# Meeting a Surface of Methionines, Tryptophan and Charge

The target is a Mov34/MPN/PAD-1 family protein from *Pontibacillus halophilus*, possibly one domain of it. Its chosen site is mixed. Helices offer greasy side chains next to charged ones, a strand presents a tryptophan, and nearby loops expose acidic residues and backbone. A binder must cover the grease without leaving the charges and polar groups unanswered. Every effect below rests on how a structure prediction model scored the interface, so structures and outcomes alike are computed, not measured.

Target sequence: MVDHCKEVKPLEGCGLLFGKGEVITTVIPMVNENHSPVSFSIRSEALEAVMKERMVRGEQWLGVFHSHPTAPAIPSETDRLMMDDESLCYIIVSLALRQPDVRGYVTEGSQLVPARITLQPKESLS

Starting binder sequence: QPPPRTRLRKERVRLPDGTRLTIVIAQEGPRRAVLFVLNENTGEFLRVDVVGSNVATFPYRARGRVRRARGRFEYLPQ

Co-folded model of the target and the binder:
């Protein structure tokens, strides 16, 4: 996740989060053709291919991530308007400082609130 | 021309016959969306394109429609 966002800088990185329950086990980077910090422009055929491959195998689509190449890992006003699905989690990766800052959020009612997001690499389990 | 912004949503639907669907909604504008529908019981995966319409039909026993409200598409089972 962080490595992808660094590699595509100064462009914003984005991608999809898969796993089970509240545990993210798979991170799929996607090509983002939009410079906006709050929305993705992802080709529908690319989305279809990833969604089909992962979901048919029984993985759940848990959410999305995007990067802020020069801004902090805090939702912008536009982020707050667009990140409104209570069934998804959202991760913002900030590269504004030398140390990457990775923060999770969920939507509760009409508000986007900080959340603890658990990432468990697939290689850690047999 | 720049590609439209993509807004992603997820809905979970239980049909009267016990079929469970997960629906991913990729909204590409106020009048355009693509739906990815997973039947959790069978593993069937479908793509449904919605352009300018409030209705999407699946090859299931139950039909549904996609409604645009407050800038988002929502699945409404029949």
């Amino acid at each position: 996740m962080v490595d992808h966002c660094k590699e595509v800088k100064p462009l914003e990185g984005c991608g999809l989060l898969f796993g089970k329950g509240e545990v993210i086990t798979t991170v799929i980077p996607m090509v983002n053709e939009n410079h906006s910090p709050v929305s993705f422009s992802i080709r529908s055929e690319a989305l279809e291919a990833v969604m089909k491959e992962r979901m048919v195998r029984g993985e759940q689509w848990l959410g999305v991530f995007h990067s802020h190449p020069t801004a902090p890992a805090i939702p912008s006003e536009t982020d707050r308007l667009m990140m409104d699905d209570e069934s998804l989690c959202y991760i913002i990766v900030s590269l504004a400082l030398r140390q990457p800052d990775v923060r999770g959020y969920v939507t509760e009612g009409s508000q986007l609130v900080p959340a603890r997001i658990t990432l468990q690499p697939k290689e850690s389990l047999s | 021309q720049p590609p439209p912004r993509t807004r992603l949503r997820k809905e979970r639907v239980r049909l009267p016959d016990g079929t469970r669907l997960t629906i991913v909604i990729a909204q590409e504008g106020p009048r355009r969306a693509v739906l990815f529908v997973l039947n959790e019981n069978t593993g069937e995966f479908l793509r449904v394109d919605v352009v300018g319409s409030n209705v999407a039909t699946f090859p299931y026993r139950a039909r549904g429609r996609v409604r645009r409200a407050r800038g988002r598409f929502e699945y409404l089972p029949q």

The binder is a small protein of 78 residues that meets the target mostly through its strands. Each candidate carried one or more swaps on the parent, the best design so far. Swaps were carried forward only when the candidate was predicted to bind better than its parent.

## The N-terminal loop and strand 4

The R5F + E28Y + F45Y variant's predicted affinity for the target decreased. In the binder's loop, Arg5 had packed on the target's Ser39, while Phe5 packed on Met82, where binder Arg7 lost its own contact. On strand 2, Glu28 had only grazed Ser44; Tyr28 packed on Ile42 and Ser44 and hydrogen-bonded to their backbone. On strand 4, Phe45 had covered Met51, Lys52 and Val56. Tyr45 kept Lys52 and gained Glu48, with a hydrogen bond, but gave up the two greasy residues. That loss may have outweighed the polar gains, though the three swaps came together.

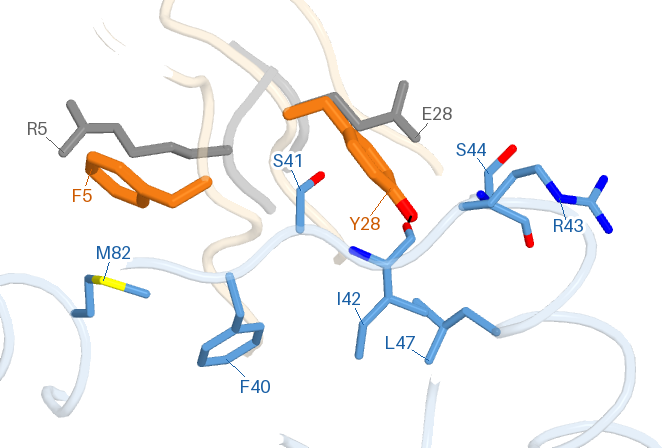
Close-up of R5F and E28Y, with old side chains gray, new ones orange and target residues, including Ile42, Ser44 and Met82, blue. Throughout, dashed lines are the polar contacts of just the one model drawn; only those that persist from model to model count as bonds in the text.

Here P4A + R47Q was predicted to lower binding by a large margin. Loop residue Pro4 had made a backbone hydrogen bond to the target's Ser41. On strand 4, Arg47 had hydrogen-bonded to Ser44 and both packed on and paired its charge with Glu48. The model settled on no reliable pose for the variant, so its new contacts cannot be read. Glutamine is neutral and cannot form that salt bridge, which probably contributed.

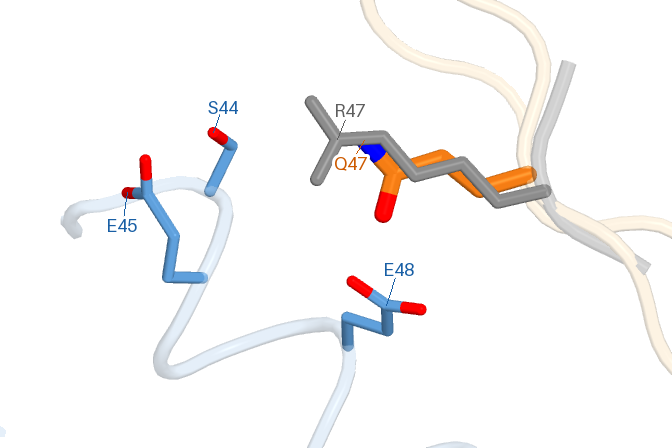
Close-up of R47Q beside the target's Ser44, Glu45 and Glu48.

## Loop position 6 and its partners

Regarding the target, the T6F + G43K + L76R variant was predicted to be a better binder than the parent. In the loop, Thr6 had hydrogen-bonded to the backbone of the target's Ile42; Phe6 exchanged that for packing on Phe40, Ser41 and Ile42. On strand 4, Gly43 had only skimmed Val56, and Lys43 made similarly faint contacts with Met55, Val56 and Gly58. Position 76, in a loop, had no lasting contact before or after, and Arg5 lost Ser39. The broad aromatic surface of Phe6 is the likeliest visible reason, though it was not tested alone. All three swaps passed into the new parent.

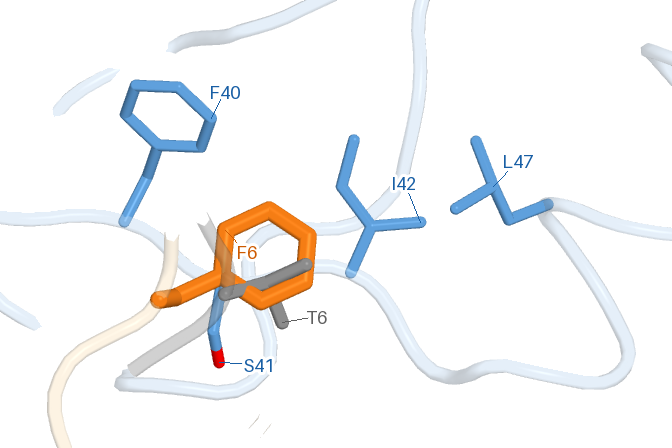
Close-up of T6F with the target's Phe40, Ser41, Ile42 and Leu47.

The F6Y + A26N + F45M variant is thought to leave this binder less able to bind the target. Tyr6 lost the packing of Phe6 and made only a faint contact with Met82. On strand 2, Ala26 had barely met Leu47, whereas Asn26 packed on it and hydrogen-bonded to Ser44 and to the backbone of Ile42. Met45 kept Met51 and Lys52 but traded Val56 for Met55. Elsewhere, Arg5, Leu8 and Val34 gained packing, while Arg47 lost its hydrogen bond to Ser44. New polar contacts apparently did not make up for what was lost, perhaps mainly at position 6.

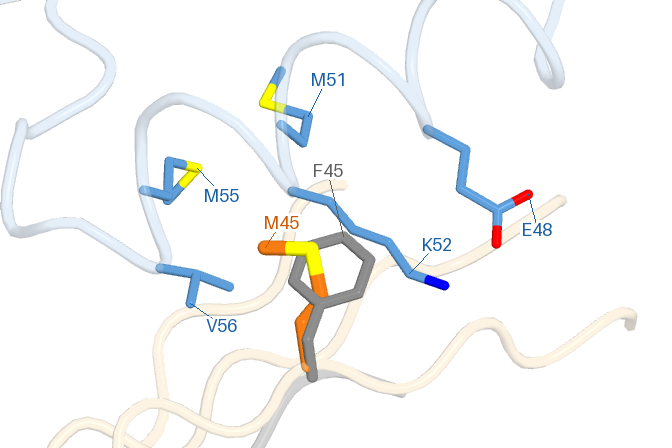
Close-up of F45M with the target's Glu48, Met51, Lys52, Met55 and Val56.

Following F6Y + K10I + R47K, the target was predicted to be bound far worse than by the parent. On strand 1, Lys10 had packed on the target's Trp61 and Leu88, its side chain hydrogen-bonded to Trp61's backbone, and its own backbone bonded to Asp85. Phe6 had covered the Phe40 to Ile42 loop, and Arg47 had held Ser44 and Glu48. No dependable pose emerged. Isoleucine's side chain cannot hydrogen-bond, a plausible part of the damage, but the swaps cannot be separated.

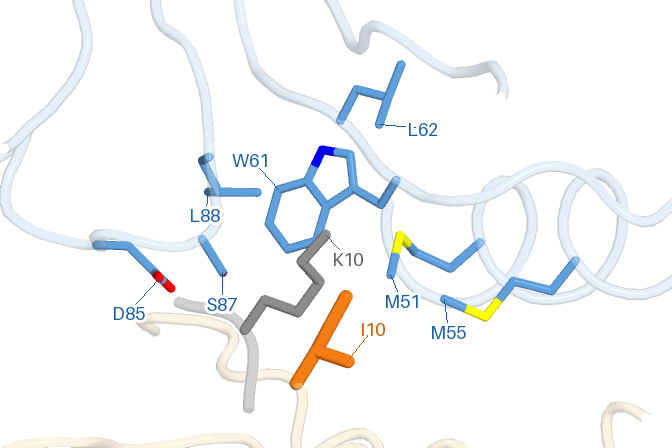
Close-up of K10I near the target's Trp61, Asp85, Ser87 and Leu88.

## Strands 1 to 4 across the helices and Trp61

The V24L + F45W + R72E variant's predicted affinity for the target was maintained. On strand 2, Leu24 kept Val24's packing on the target's Met51, Met55 and Trp61. Trp45 held all of Phe45's contacts and added Met55 and Glu48, the latter with a hydrogen bond. On strand 6, Arg72 had formed a salt bridge with Asp84 that Glu72 could not, since both are negative. Binder Arg76 picked up that salt bridge, which may have softened the loss. The parent was kept.

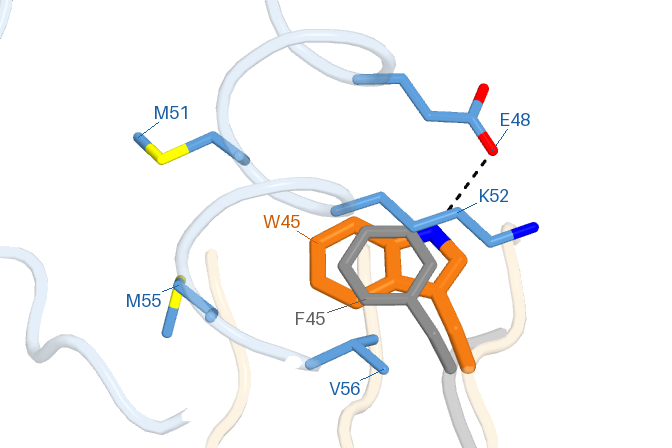
Close-up of F45W over the target's Glu48, Met51, Lys52, Met55 and Val56.

Here P4R + L38F was predicted to raise binding. Neither Pro4 nor Arg4 had a lasting contact with the target. On strand 3, Leu38 and Phe38 both packed on Met55 and Val56. Around them, Phe45 gained Glu48 but lost Val56, and both Thr22 and Val24 let go of Met55. The larger aromatic ring may cover the greasy patch more fully, though the list of contacts alone does not show it. Both swaps were carried into the new parent.

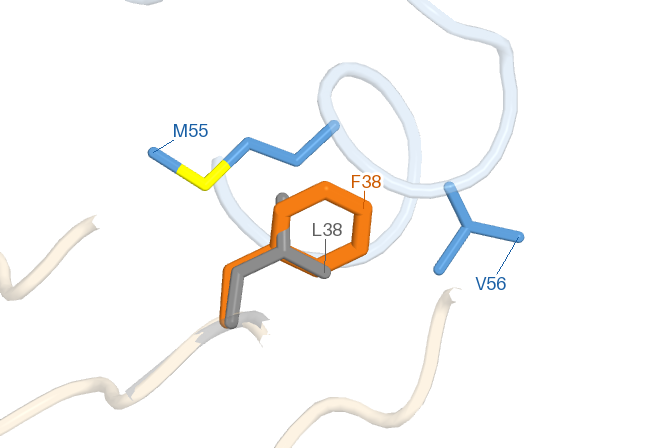
Close-up of L38F on the target's Met55 and Val56.

Regarding the target, the K10Q + V34T + V66R variant was predicted to be as good a binder as the parent. Lys10 now packed on Ser87 as well as Trp61 and Leu88. Gln10 kept Trp61, the hydrogen bond to its backbone and the binder's backbone bond to Asp85; it replaced packing on Ser87 with a hydrogen bond and lost Leu88. Thr34, on strand 3, still only brushed Ser44, and position 66, on strand 6, had no steady contact either way. Glutamine, also polar, apparently preserved enough of lysine's role.

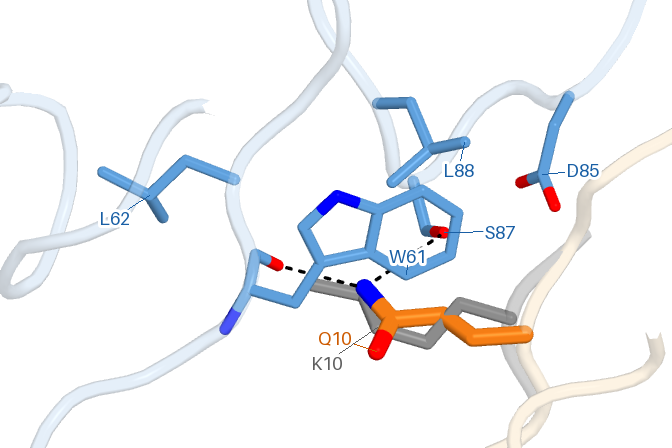
Close-up of K10Q, from the set with V34T and V66R, near the target's Trp61, Asp85, Ser87 and Leu88.

The K10Q + E74R variant is thought to leave this binder just as able to bind the target. Gln10 again kept Trp61 and both hydrogen bonds, to the Trp61 backbone and to Asp85, this time without any contact to Ser87 or Leu88. Position 74, in a loop, met nothing steadily before or after. The retained hydrogen bonds offer a reasonable explanation for the unchanged result.

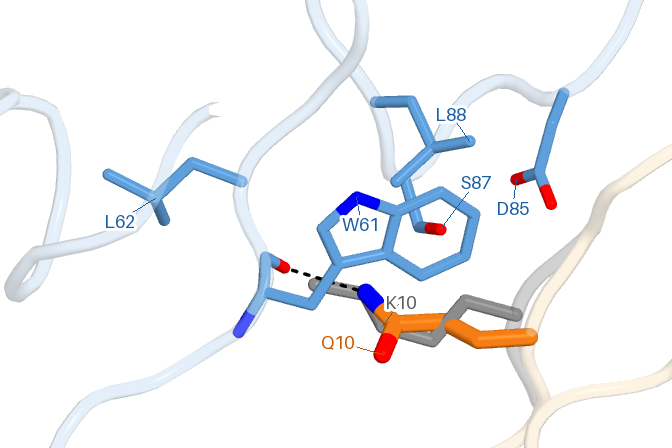
Close-up of K10Q, from the set with E74R, near the target's Trp61, Leu62 and Asp85.

## The aromatic residues and their charged neighbors

Following F36I + F38V + Q78K, the target was predicted to be bound far worse than by the parent. On strand 3, Ile36 still packed on the target's Leu47 and Glu48, as Phe36 had, but Val38 kept only Met55 and lost Val56. In the tail, Gln78's faint touches on Leu81 and Met82 vanished with Lys78. Val34 gained Ser44, while Phe45 lost Glu48. Replacing two large rings with smaller side chains probably cost greasy coverage.

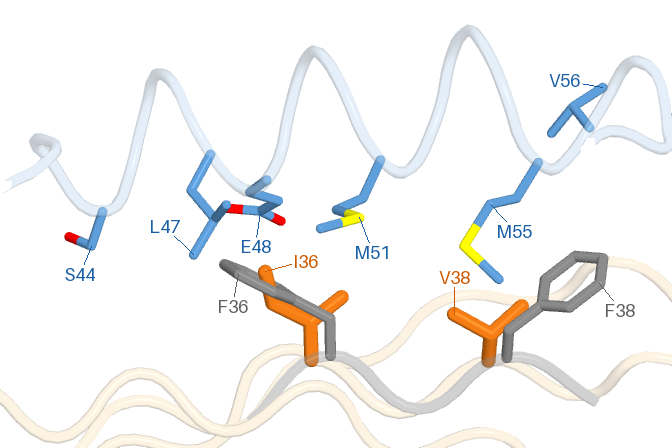
Close-up of F36I and F38V near the target's Leu47, Glu48, Met55 and Val56.

The F36M + R47A + R76K variant's predicted affinity for the target decreased greatly. Met36 kept Leu47 and Glu48 and even added Met51. Ala47 still packed on Glu48 but lost the salt bridge and the hydrogen bond to Ser44. Arg76 had by now a salt bridge with Asp84, which Lys76 did not keep. The lost charge pairing is a likely cause, shared between two positions.

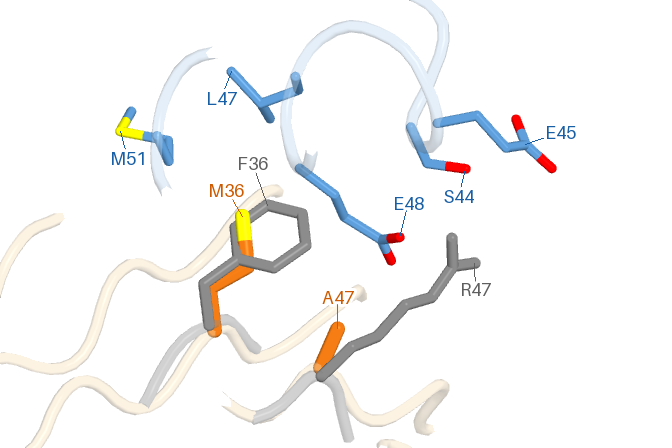
Close-up of F36M and R47A near the target's Ser44, Leu47, Glu48 and Met51.

Here R5L + F45A + R76D was predicted to lower binding severely. Leu5 turned Arg5's glancing touch on Met82 into packing. Ala45 kept only Lys52, losing Glu48 and Met51, and Asp76 lost the salt bridge with Asp84. Alanine is too small to replace phenylalanine's coverage, and two negative charges repel, so either change could have contributed.

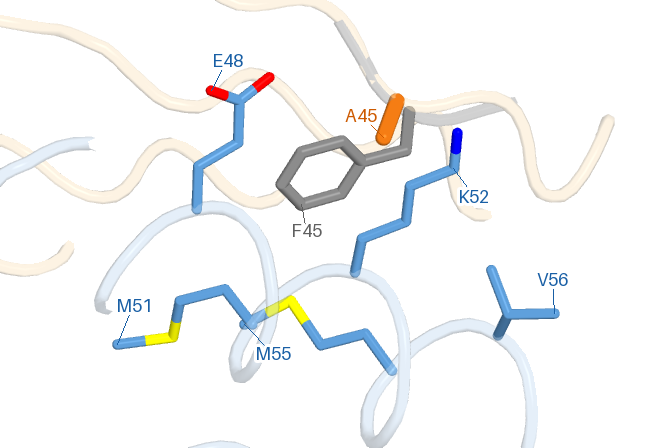
Close-up of F45A near the target's Glu48, Met51 and Lys52.

Regarding the target, the F6M + K10Y + F38R variant was predicted to be a far worse binder than the parent. The parent's Phe6 covered Phe40, Ser41 and Ile42; Lys10 engaged Trp61, Asp85, Ser87 and Leu88; Phe38 packed on Met55 and Val56. No trustworthy pose replaced these contacts. Putting a charged arginine against a greasy patch is one probable problem among three.

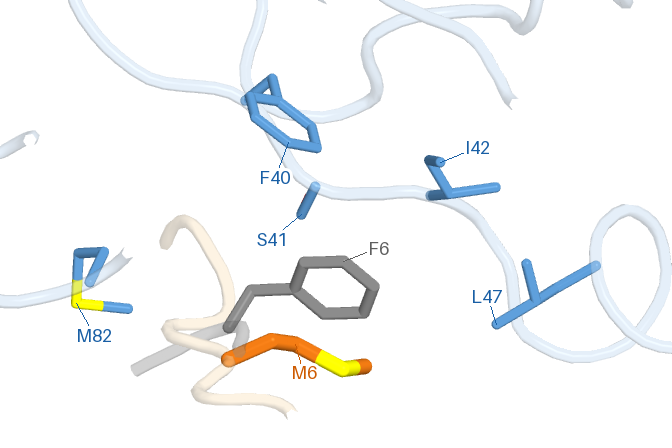
Close-up of F6M, laid onto the parent's pose, near the target's Phe40, Ser41 and Ile42.

The F36A + F45N variant is thought to leave this binder far less able to bind the target. Phe36 had packed on Leu47 and Glu48, and Phe45 on Glu48, Met51 and Lys52. The model gave no clear pose for their replacements. Both are much smaller, and asparagine is polar, so lost greasy coverage is the natural inference.

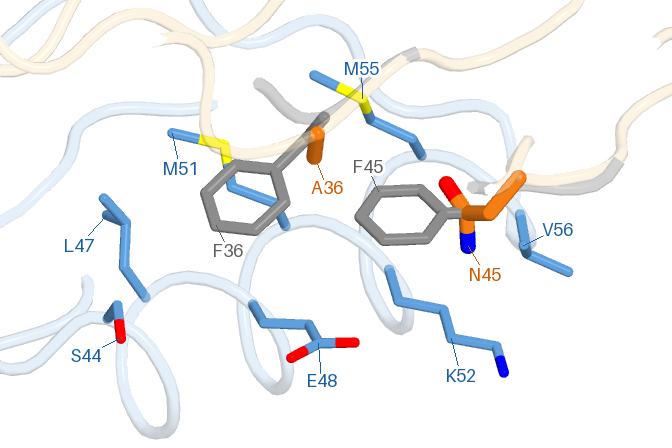
Close-up of F36A and F45N, laid onto the parent's pose, near the target's Leu47, Glu48, Met51 and Lys52.

Following L8E + R12L + F36W, the target was predicted to be bound far worse than by the parent. On strand 1, Leu8 had packed on the target's Trp61, while Arg12 had no steady contact. Phe36 had packed on Leu47 and Glu48. Again no reliable pose appeared. A negative charge in place of leucine beside tryptophan is a plausible fault, but F36W was never separated from it.

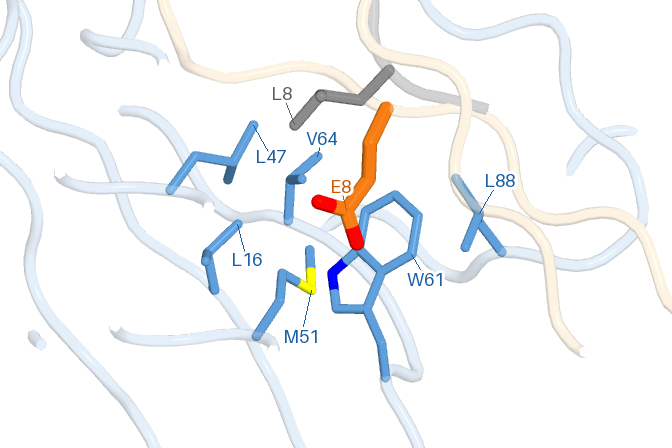
Close-up of L8E, laid onto the parent's pose, near the target's Trp61, Val64 and Leu88.

## The edge of strand 3, the loop and strand 1

The V34K + Q78Y variant's predicted affinity for the target decreased. Lys34 packed on Ser44, which Val34 had only brushed, while Arg47 lost its hydrogen bond to that same residue. Tyr78 lost Gln78's faint contacts with Leu81 and Met82. The new lysine may have disturbed Arg47, but the contacts do not settle the matter.

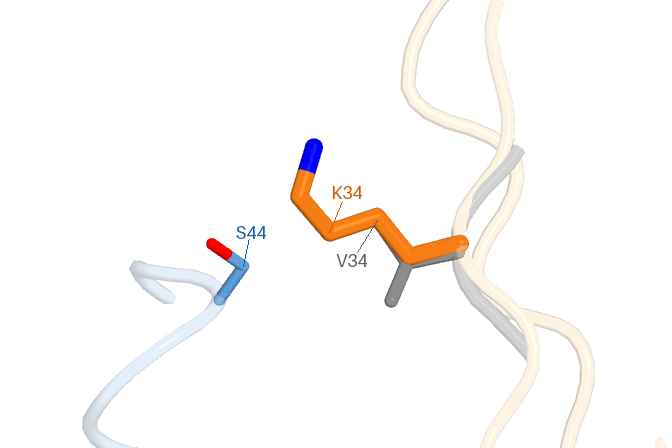
Close-up of V34K beside the target's Ser44.

Here F6L + K10Q + A62N was predicted to lower binding sharply. Leu6 packed only on Ile42, losing Phe40 and Ser41. Gln10 kept Trp61, Leu88 and Asp85 and hydrogen-bonded to Ser87. Position 62, on strand 5, had no steady contact before or after. Arg4 and Glu28 gained hydrogen bonds to Asn34 and Ser41. Because K10Q had twice been neutral in other company, the smaller, non-aromatic Leu6 is the more likely culprit, though not a proven one.

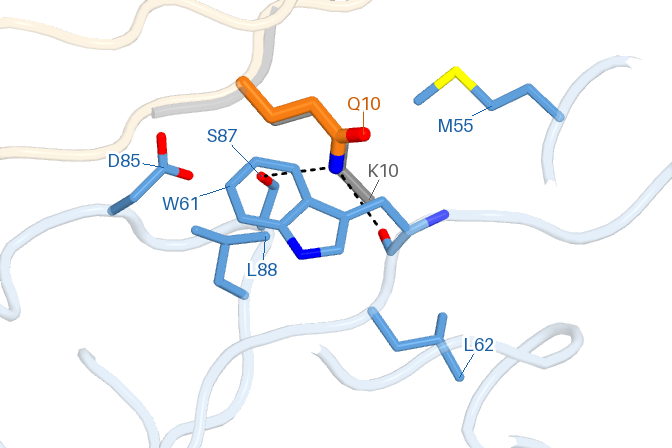
Close-up of K10Q, from the set with F6L and A62N, near the target's Trp61, Asp85, Ser87 and Leu88.

Regarding the target, the K10F + R12A + V24L variant was predicted to be a far worse binder than the parent. Phe10 still packed on Trp61, Ser87 and Leu88 but lost the hydrogen bonds to Trp61's backbone and to Asp85. Leu24 kept Val24's contacts with Met51 and Trp61, and position 12 stayed without any. The whole pose shifted: Pro3 and Arg4 gained contacts around Ile42 and Ser44, while Phe6 lost Phe40 and Ser41, and Arg7 lost its hydrogen bond to the backbone of Leu81. Phenylalanine's side chain cannot hydrogen-bond, which may have loosened this edge.

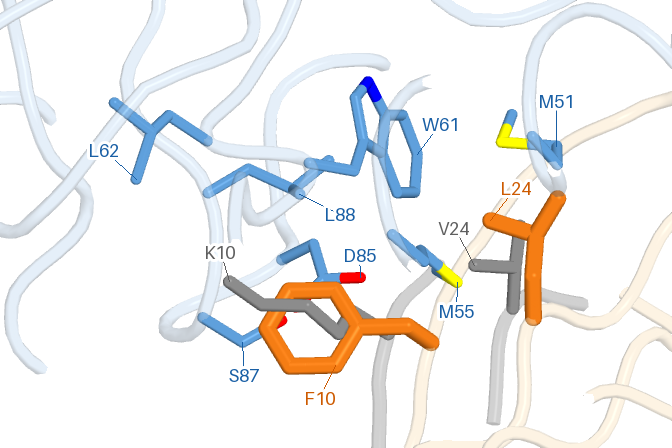
Close-up of K10F and V24L near the target's Met51, Trp61, Asp85, Ser87 and Leu88.

## The best design as a whole

The best design carries P4R, T6F, L38F, G43K and L76R, and is predicted to bind far better than the start.

Final binder sequence: QPPRRFRLRKERVRLPDGTRLTIVIAQEGPRRAVLFVFNENTKEFLRVDVVGSNVATFPYRARGRVRRARGRFEYRPQ

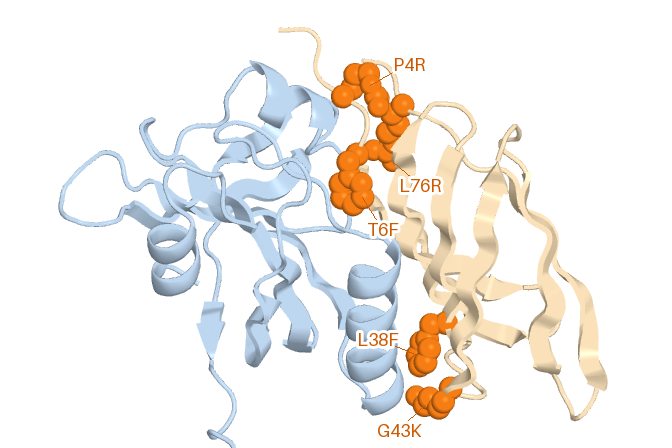
The whole final complex, with the target pale blue, the binder pale orange and the side chains that differ from the start as orange spheres.

## What this target wants from a binder

The predictions favor aromatic side chains against the greasy parts of the site. Phenylalanine at position 6 suits the target's Phe40 to Ile42 loop; every set that replaced it with tyrosine, leucine or methionine fared worse. Phenylalanine at 38 suits Met55 and Val56, and at 36 it suits Leu47 and Glu48. At 45, phenylalanine or tryptophan is favored near Met51 and Lys52, while sets with tyrosine, methionine, alanine or asparagine lost ground. Leu8 and Val24 complete the cover over Trp61, and leucine seems tolerable at 24.

Around that grease, polarity matters. Position 10 wants a side chain that can hydrogen-bond to Trp61's backbone: lysine and glutamine both serve, whereas sets with isoleucine, tyrosine or phenylalanine fell far behind. Arginine at 47 answers Glu48 and Ser44, and arginines at 7 and 76 answer Asp84.

What to avoid is small or charged residues in the greasy positions, and losing the arginines that face acidic residues. Most swaps were tried in company, so these are leanings rather than isolated effects, and the individual contributions of P4R, G43K and L76R remain unknown.